Target, a flavoprotein from Tsukamurella (possibly a single domain of it): MSRPTLYLIGCASPPVLQMHEWVDRAQEAGWAACVILSEAAATWLTSDQLRHLEESTGHPVRSGPRSPFEPDPLPPAHAAVGVPVTFATLNKIATGVTDTIPVGKVCELAGSGLPVALVPRFHEANMTHPQLPLSMTALSTMGIRVAPTGDADDETFDREFDKALAWLRESL

Starting binder, a 116-residue nanobody: EVQLQASGGGLVQAGGSLRLSCAASRSLSSFLTIGWYRQAPGKQRELVASINKHGPTHYPDSVKGRFAISRDNAENTVYLQMNSLKPEDTAVYYCNTLDRDLQLFWGQGTQVTVSS

Predicted structure:
């Protein structure tokens, strides 16, 4: 059987600058990777970095709205991982505010019963925001795994990404 | 694992008061936020009070001025004082905690029933 398709969804937080590494790890773990970036995250990568991601995956990087007259250039996903997701994106997923491509794709895949994991990175001041417990409750109800990475260091973030990949595979 | 034990629910007439307690098996200082939530039949669970580790509290407009959250670190207990109760406050009330590893712990619910 062909390799299952994994959407790697990156938002505007520093680990998105390492998207090539997340892609490499996912492909080494047996996934056919596709990259989706928030519009903000896409502005942080150079044209060469975006081209490298497209060459590495064999698919275009999606970062903006698609023309309603053109087909989705990405194959259907079997799973998704948000790496990284921002506090804003996490809360929008939890509340169903699907006003960006990353949020829309996560909500569609979770609503279809497909495995979704999120690896967040956000400022430590957001760790005590009163919305966070509500969002974590909603995400749990949706069956979405959220890694314990909020304000964690890079080494913890890396390890939790690998754990998220393993969880997604076990959930297929 | 964290155990949370909520108590203090019951039947009360409109205009009355109740005080809910939530005893934690771990020091309250280990949590980022502690909150009280409620869920009425057929409705989504909603926040009614939260307190973060630095002290600030938050209340939705529906209970602001009537409900007060407080904590007793020595007893590892969080309280919800509910005054001026209305029939629409009828719900199962839950306490929860969130730690810095984003682990969310829920207590069992305690029923609050406000009769007209």
């Amino acid at each position: 059987m062909s390799r299952p398709t994994l959407y790697l969804i990156g938002c505007a937080s520093p680990p998105v600058l390492q998207m090539h590494e997340w892609v490499d790890r996912a492909q080494e773990a047996g996934w056919a990777a596709c990259v989706i970036l928030s519009e903000a995250a896409a502005t942080w990568l150079t044209s060469d970095q975006l081209r490298h991601l497209e060459e590495s995956t064999g698919h275009p990087v999606r970062s903006g709205p698609r023309s309603p007259f053109e087909p989705d250039p990405l194959p259907p996903a079997h799973a998704a991982v948000g790496v990284p997701v921002t506090f804003a994106t996490l809360n929008k997923i939890a509340t169903g505010v699907t006003d960006t491509i990353p949020v829309g794709k996560v909500c569609e895949l979770a609503g279809s019963g497909l495995p979704v994991a999120l690896v967040p990175r956000f400022h430590e001041a957001n760790m005590t925001h009163p919305q966070l417990p509500l969002s974590m409750t909603a995400l749990s109800t949706m069956g979405i795994r959220v890694a314990p990475t909020g304000d964690a260091d890079d080494e913890t973030f890396d390890r939790e990404f690998d754990k998220a990949l393993a969880w997604l595979r076990e959930s297929l | 694992e964290v155990q949370l034990q909520a108590s203090g629910g019951g039947l009360v007439q409109a205009g009355g008061s109740l005080r809910l307690s939530c005893a934690a098996s771990r020091s309250l200082s280990s949590f980022l936020t502690i909150g009280w939530y409620r869920q009425a039949p057929g409705k989504q669970r909603e926040l009614v009070a939260s307190i973060n580790k630095h002290g600030p509290t938050h209340y939705p407009d529906s209970v602001k001025g009537r409900f007060a959250i407080s904590r007793d670190n020595a007893e590892n207990t969080v309280y919800l004082q509910m005054n001026s109760l209305k029939p629409e406050d009828t719900a199962v009330y839950y306490c929860n905690t969130l730690d810095r590893d984003l682990q969310l712990f829920w207590g069992q619910g305690t029923q609050v029933t406000v009769s007209s």

The target site comprised the helical residues Met127, Thr128, Leu132, Pro133, Leu134, Met136 and Thr137, with loop residues Pro120, Phe122, His129, Pro130 and Val146 through Asp151. Numbering is sequential along each chain, with no antibody scheme, so residues numbered 120 or above here are the target's and lower ones are the binder's. All structures and effects on binding were computed, and none was measured. Each step modified the template, meaning the best design up to that point.

Step 1 was R100K in CDR3, where Arg100 formed a salt bridge with the target's Asp151. Introduced into the template, it produced no net change in predicted binding and was not kept. Lys100 lost the bridge and only grazed Met127, suggesting that the ion pair contributed little.

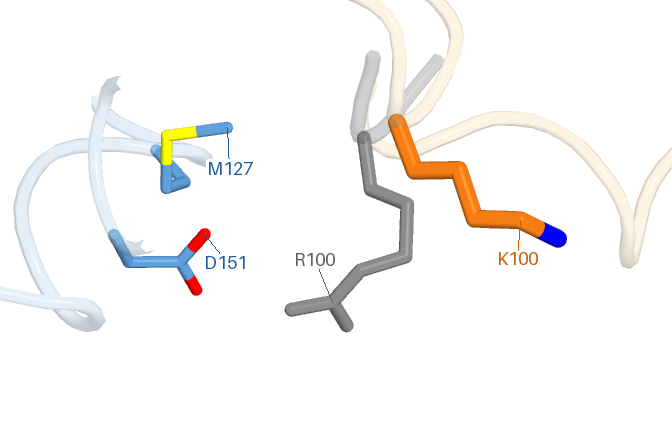
R100K near Met127 and Asp151, with the old side chain in gray, the new one in orange and target residues in blue. Each close-up shows one of several predicted models, with close polar atoms joined by dashes; the text goes by what most predictions agree on, which may be fewer bonds.

Step 2 paired T57K and H58T in CDR2. Thr57 had no lasting target contact, while His58 rested on Pro130. The takeaway was that predicted binding held steady, so the template stood. Lys57 found no partner, Thr58 barely reached Pro130, and Leu32 slipped off Thr128. These contacts were probably peripheral.

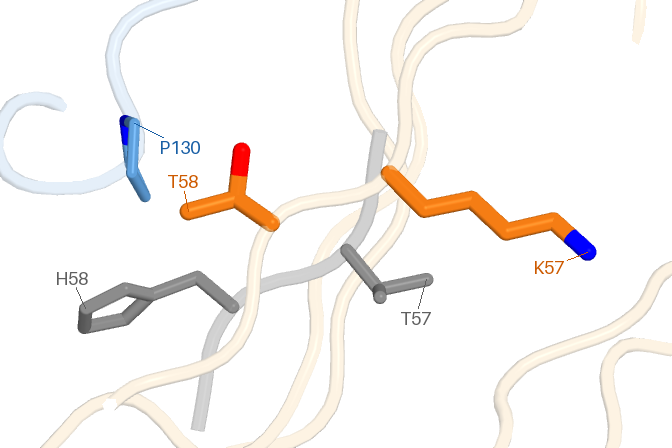
T57K and H58T with the target's Pro130.

Step 3 made N96Y in CDR3, where Asn96 lightly touched Pro133. The binder bearing it was predicted to engage the target less tightly than the template and was dropped. Tyr96 and the framework's Tyr37 both packed against Pro133, while Leu32 lost Thr128. Aromatic rings often suit proline, but this added bulk may have displaced the binder.

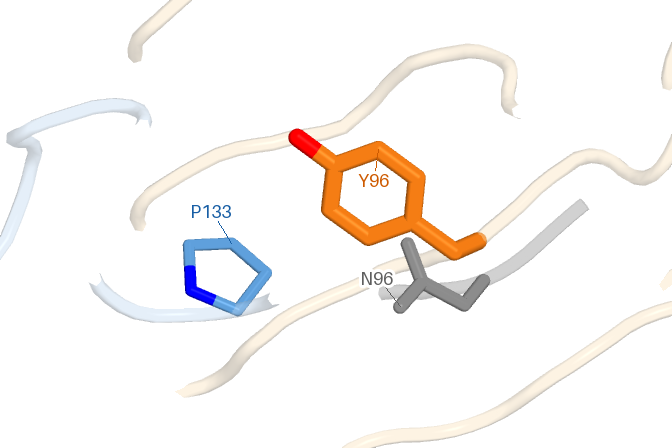
N96Y beside the target's Pro133.

Step 4 tried T33K in CDR1, where Thr33 lay against Thr128. The substitution produced a large loss in predicted binding and was discarded. No reliable bound structure emerged. One possible cause was burying a charge against an uncharged stretch of the target.

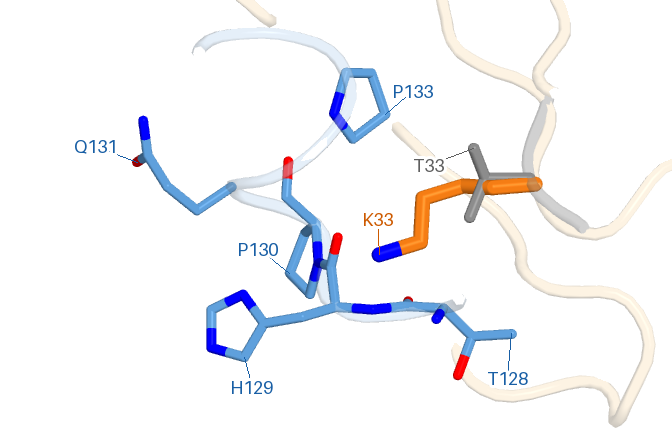
T33K laid onto the template's pose, with Thr128, His129, Pro130, Gln131 and Pro133.

Step 5 was L32I in CDR1, whose leucine contacted Met127 and Thr128. Modelled binding stayed level, and leucine was retained. Ile32 kept only Met127, so either hydrophobic isomer apparently sufficed to cover the methionine.

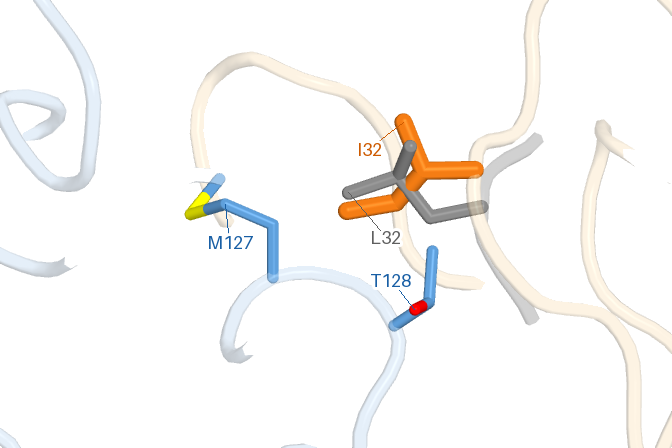
L32I next to Met127 and Thr128.

Step 6 combined D101N and L104W in CDR3. Asp101 brushed Pro148, and Leu104 sat on Pro133, Met136 and Thr137. The binder bearing both was predicted to engage far less tightly than the template and was set aside. It could not be placed with confidence. Tryptophan may have been too large for that helical surface, although the two effects were not separated.

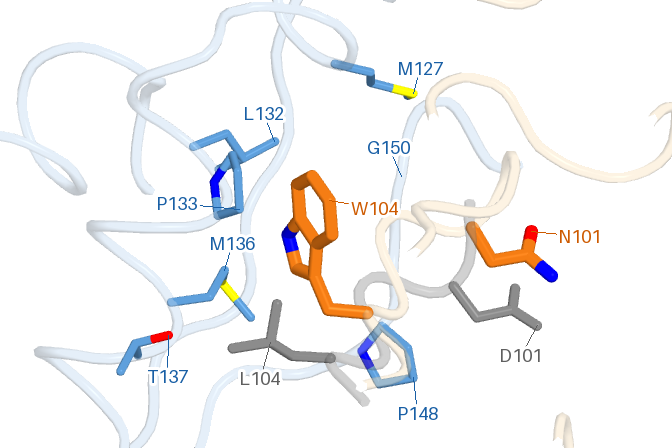
D101N and L104W amid target residues including Pro133, Met136, Thr137 and Pro148.

Step 7 made H54G in CDR2, where His54 only skimmed Thr128. It produced a gain in predicted binding and became the template. Gly54 had no steady contact itself, but the interface shifted: the framework's Tyr37 and Trp106 gained Pro133, and Arg45 gained Leu134. Meanwhile Leu32 left Thr128, His58 left Pro130 and Leu98 left Pro133. Removing the side chain or freeing the loop may have let the framework settle onto the helix.

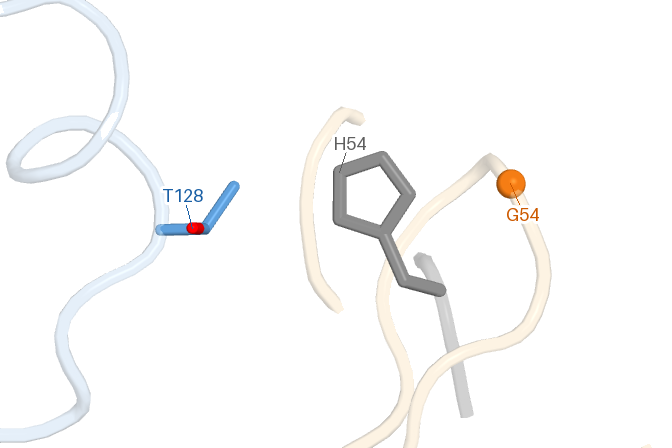
H54G near the target's Thr128.

Step 8 was L98E in CDR3, where Leu98 packed against the target's Leu132. Predicted binding deteriorated sharply, and the change was rejected. The model gave no dependable pose, plausibly because a carboxylate pays heavily to shed water beside a hydrophobic side chain.

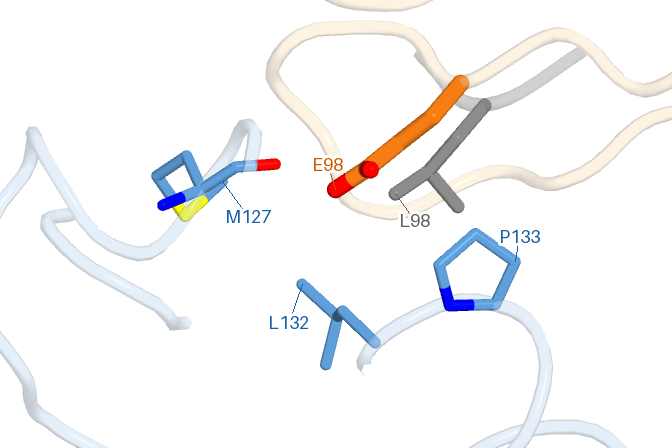
L98E with Met127, Leu132 and Pro133.

Step 9 joined R100E and L102F in CDR3. Arg100 was paired with Asp151, and Leu102 contacted Met127, Met136 and Pro148. This binder was expected to engage much less tightly than the template and went no further. Its position on the target was uncertain. Glu100 could have repelled Asp151, or Phe102 could have crowded the methionines, and the pairing left this unresolved.

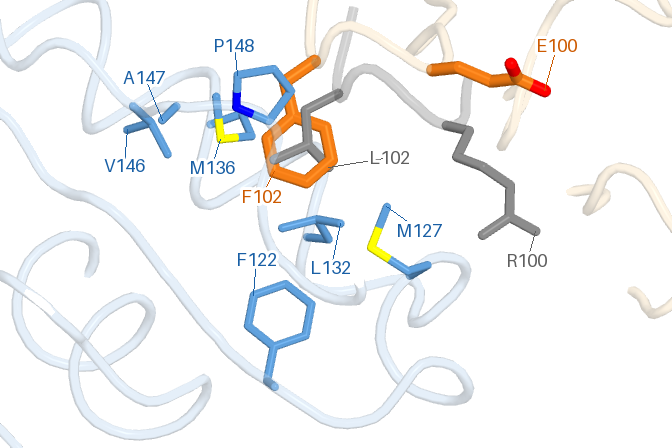
R100E and L102F with target residues including Phe122, Met127, Met136 and Pro148.

Step 10 applied T33E to the CDR1 threonine that rested on Thr128. Introduced into the template, it caused a steep loss in predicted binding and was not adopted. As with lysine, no trustworthy complex resulted, suggesting that this position tolerated neither sign of charge.

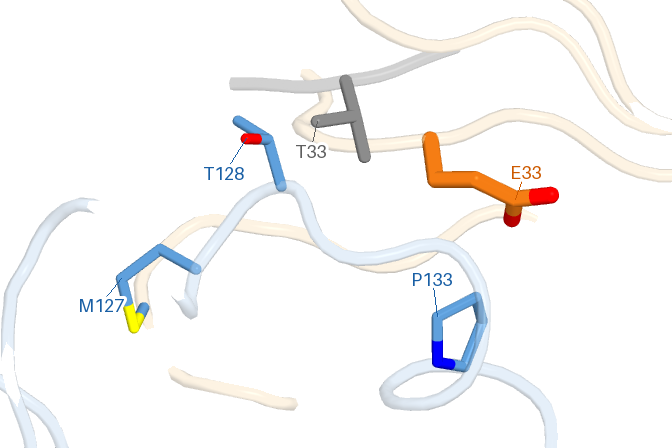
T33E facing Met127, Thr128 and Pro133.

Step 11 tried T33Q at the same threonine, still against Thr128. Here predicted binding improved, and the substitution was carried forward. Gln33 hydrogen-bonded to the backbone of Met127 and His129 and packed against Thr128 and Pro133. Glutamine has about the reach of glutamate, but its neutral amide can both donate and accept hydrogen bonds. That probably let it satisfy the target's backbone without burying a charge.

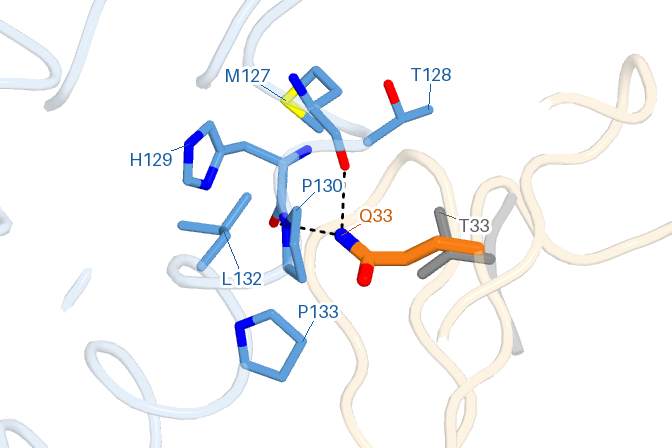
T33Q among target residues including Met127, Thr128, His129 and Pro133.

Step 12 combined I34M in CDR1 with L104V in CDR3. Ile34 had no steady target contact, and Leu104 by then packed only on Pro133. The binder bearing both was predicted to engage more tightly and replaced the template. Met34 stayed off the target, while Val104 touched Pro133 and Met136. Leu98 regained Pro133 and Leu102 added Leu132, though Tyr37 lost Pro133. The smaller valine may have let CDR3 sit closer, but an indirect effect of Met34 was equally possible.

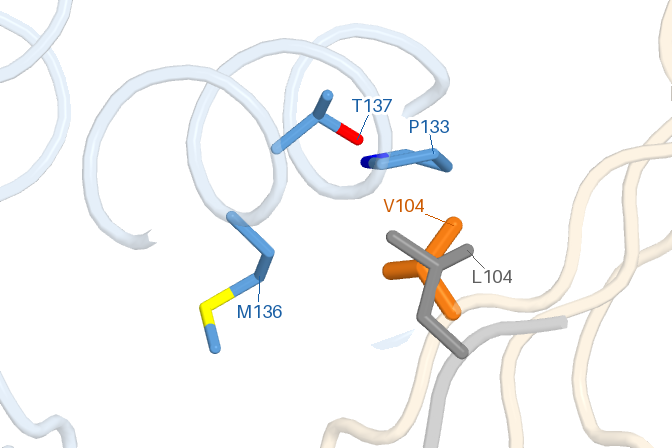
L104V against Pro133, Met136 and Thr137.

Step 13 was S50N in CDR2, where Ser50 just reached Pro130. It produced no net change in computed binding, so serine stayed. Asn50 packed against Pro130, while the binder's Asn52 lost a hydrogen bond to Thr128. The changes may have offset each other, or both may have been minor.

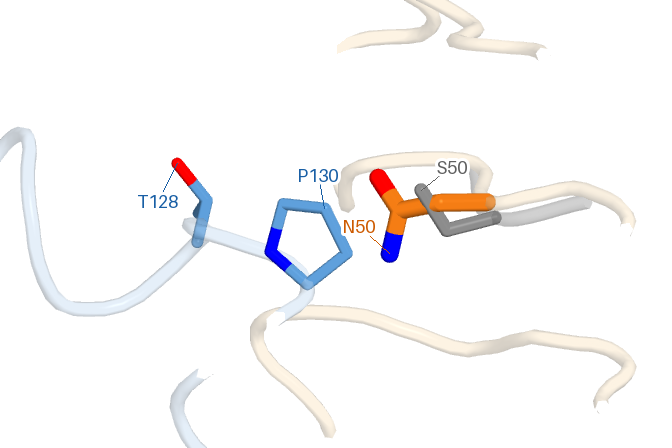
S50N with Thr128 and Pro130.

Step 14 made N52L in CDR2, where Asn52 both packed against and hydrogen-bonded to Thr128. Predicted binding fell steeply, and the template was unchanged. Leu52 kept the packing without the bond. Since that bond had been lost harmlessly in step 13, the contacts did not explain the drop; leucine's bulkier shape may have fitted poorly.

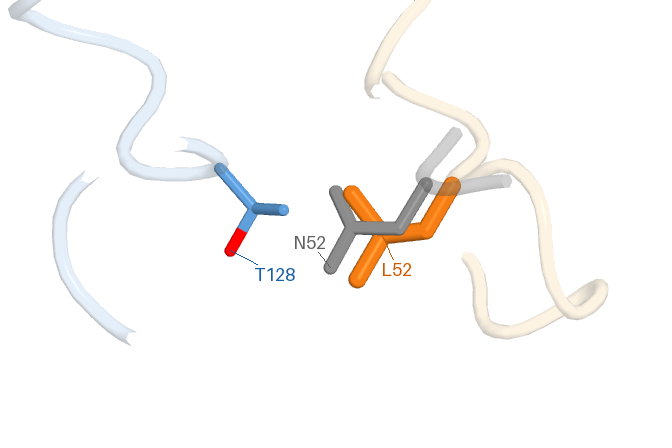
N52L beside the target's Thr128.

Step 15 tried L102T in CDR3, where Leu102 lay across Met127, Leu132 and Met136. The variant was modelled as engaging far less tightly than the template and was discarded. Thr102 kept the methionines but lost Leu132. The binder's Gln33 also left Pro133 and traded its backbone bonds with Met127 and His129 for a bond to the Thr128 backbone. A shorter, more polar residue probably underfilled this hydrophobic patch.

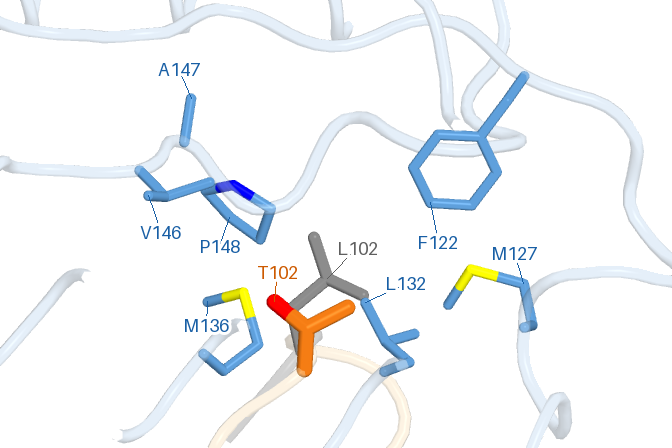
L102T with target residues including Phe122, Met127, Leu132 and Met136.

Step 16 was N52P, again replacing the asparagine that packed against and bonded to Thr128. It produced no net change in predicted binding and was not taken up. Like leucine, Pro52 kept the packing and gave up the hydrogen bond. Compactness or loop shape therefore seemed to matter more here than the bond.

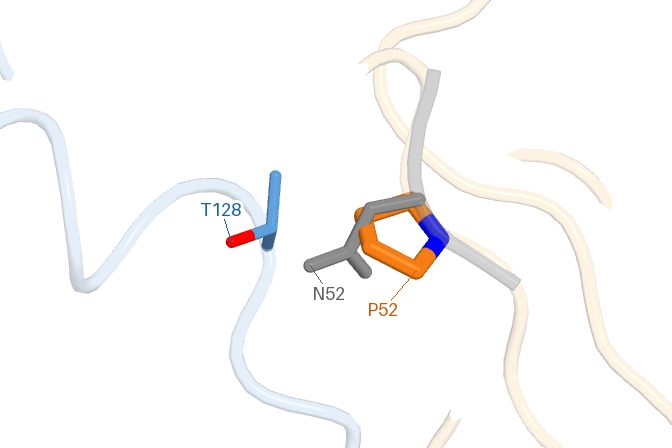
N52P next to the target's Thr128.

Step 17 made L102A at the leucine covering Met127, Leu132 and Met136. Predicted binding deteriorated greatly, and leucine remained. Ala102 made only glancing contact with Met127, Met136 and Thr149, and Gln33 rearranged as it had with Thr102. Because alanine is nonpolar, lost volume was the likelier shared cause, with Leu102 perhaps also steadying the pose that Gln33 needed.

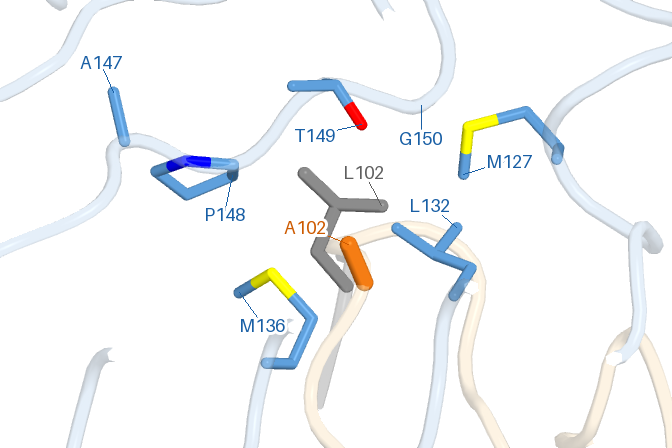
L102A with target residues including Met127, Leu132, Met136 and Thr149.

The best design was the template from step 12, carrying T33Q, I34M, H54G and L104V. Its interface was modelled with confidence, and its predicted binding was far better than that of the starting binder.

Final sequence: EVQLQASGGGLVQAGGSLRLSCAASRSLSSFLQMGWYRQAPGKQRELVASINKGGPTHYPDSVKGRFAISRDNAENTVYLQMNSLKPEDTAVYYCNTLDRDLQVFWGQGTQVTVSS

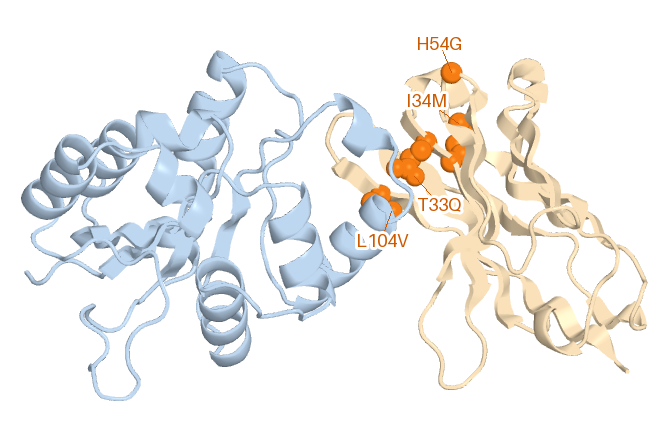
The final complex, with the target in pale blue, the binder in pale orange and the side chains that differ from the start as orange spheres.

Overall, the predictions favored aliphatic side chains over the target's Met127, Leu132, Pro133 and Met136: leucine at binder positions 98 and 102, leucine or isoleucine at 32, and valine at 104 (tested only with Met34). They also favored a neutral glutamine at 33 to reach the backbone of Met127 and His129, a compact asparagine or proline at 52, and glycine at 54. Framework residues, never varied, completed the interface. Tyr37, Arg45 and Trp106 met Leu134 and Leu47 met Pro130, while Tyr37 hydrogen-bonded to the Pro130 backbone and Trp106 to Thr137. The salt bridge from Arg100 to Asp151 appeared dispensable.

The predictions disfavored either charge at 33, glutamate at 98, shorter side chains at 102, and added bulk in the form of Leu52 or Tyr96. Trp104 with Asn101, and Phe102 with Glu100, were also unfavorable, though each was tested only as a pair.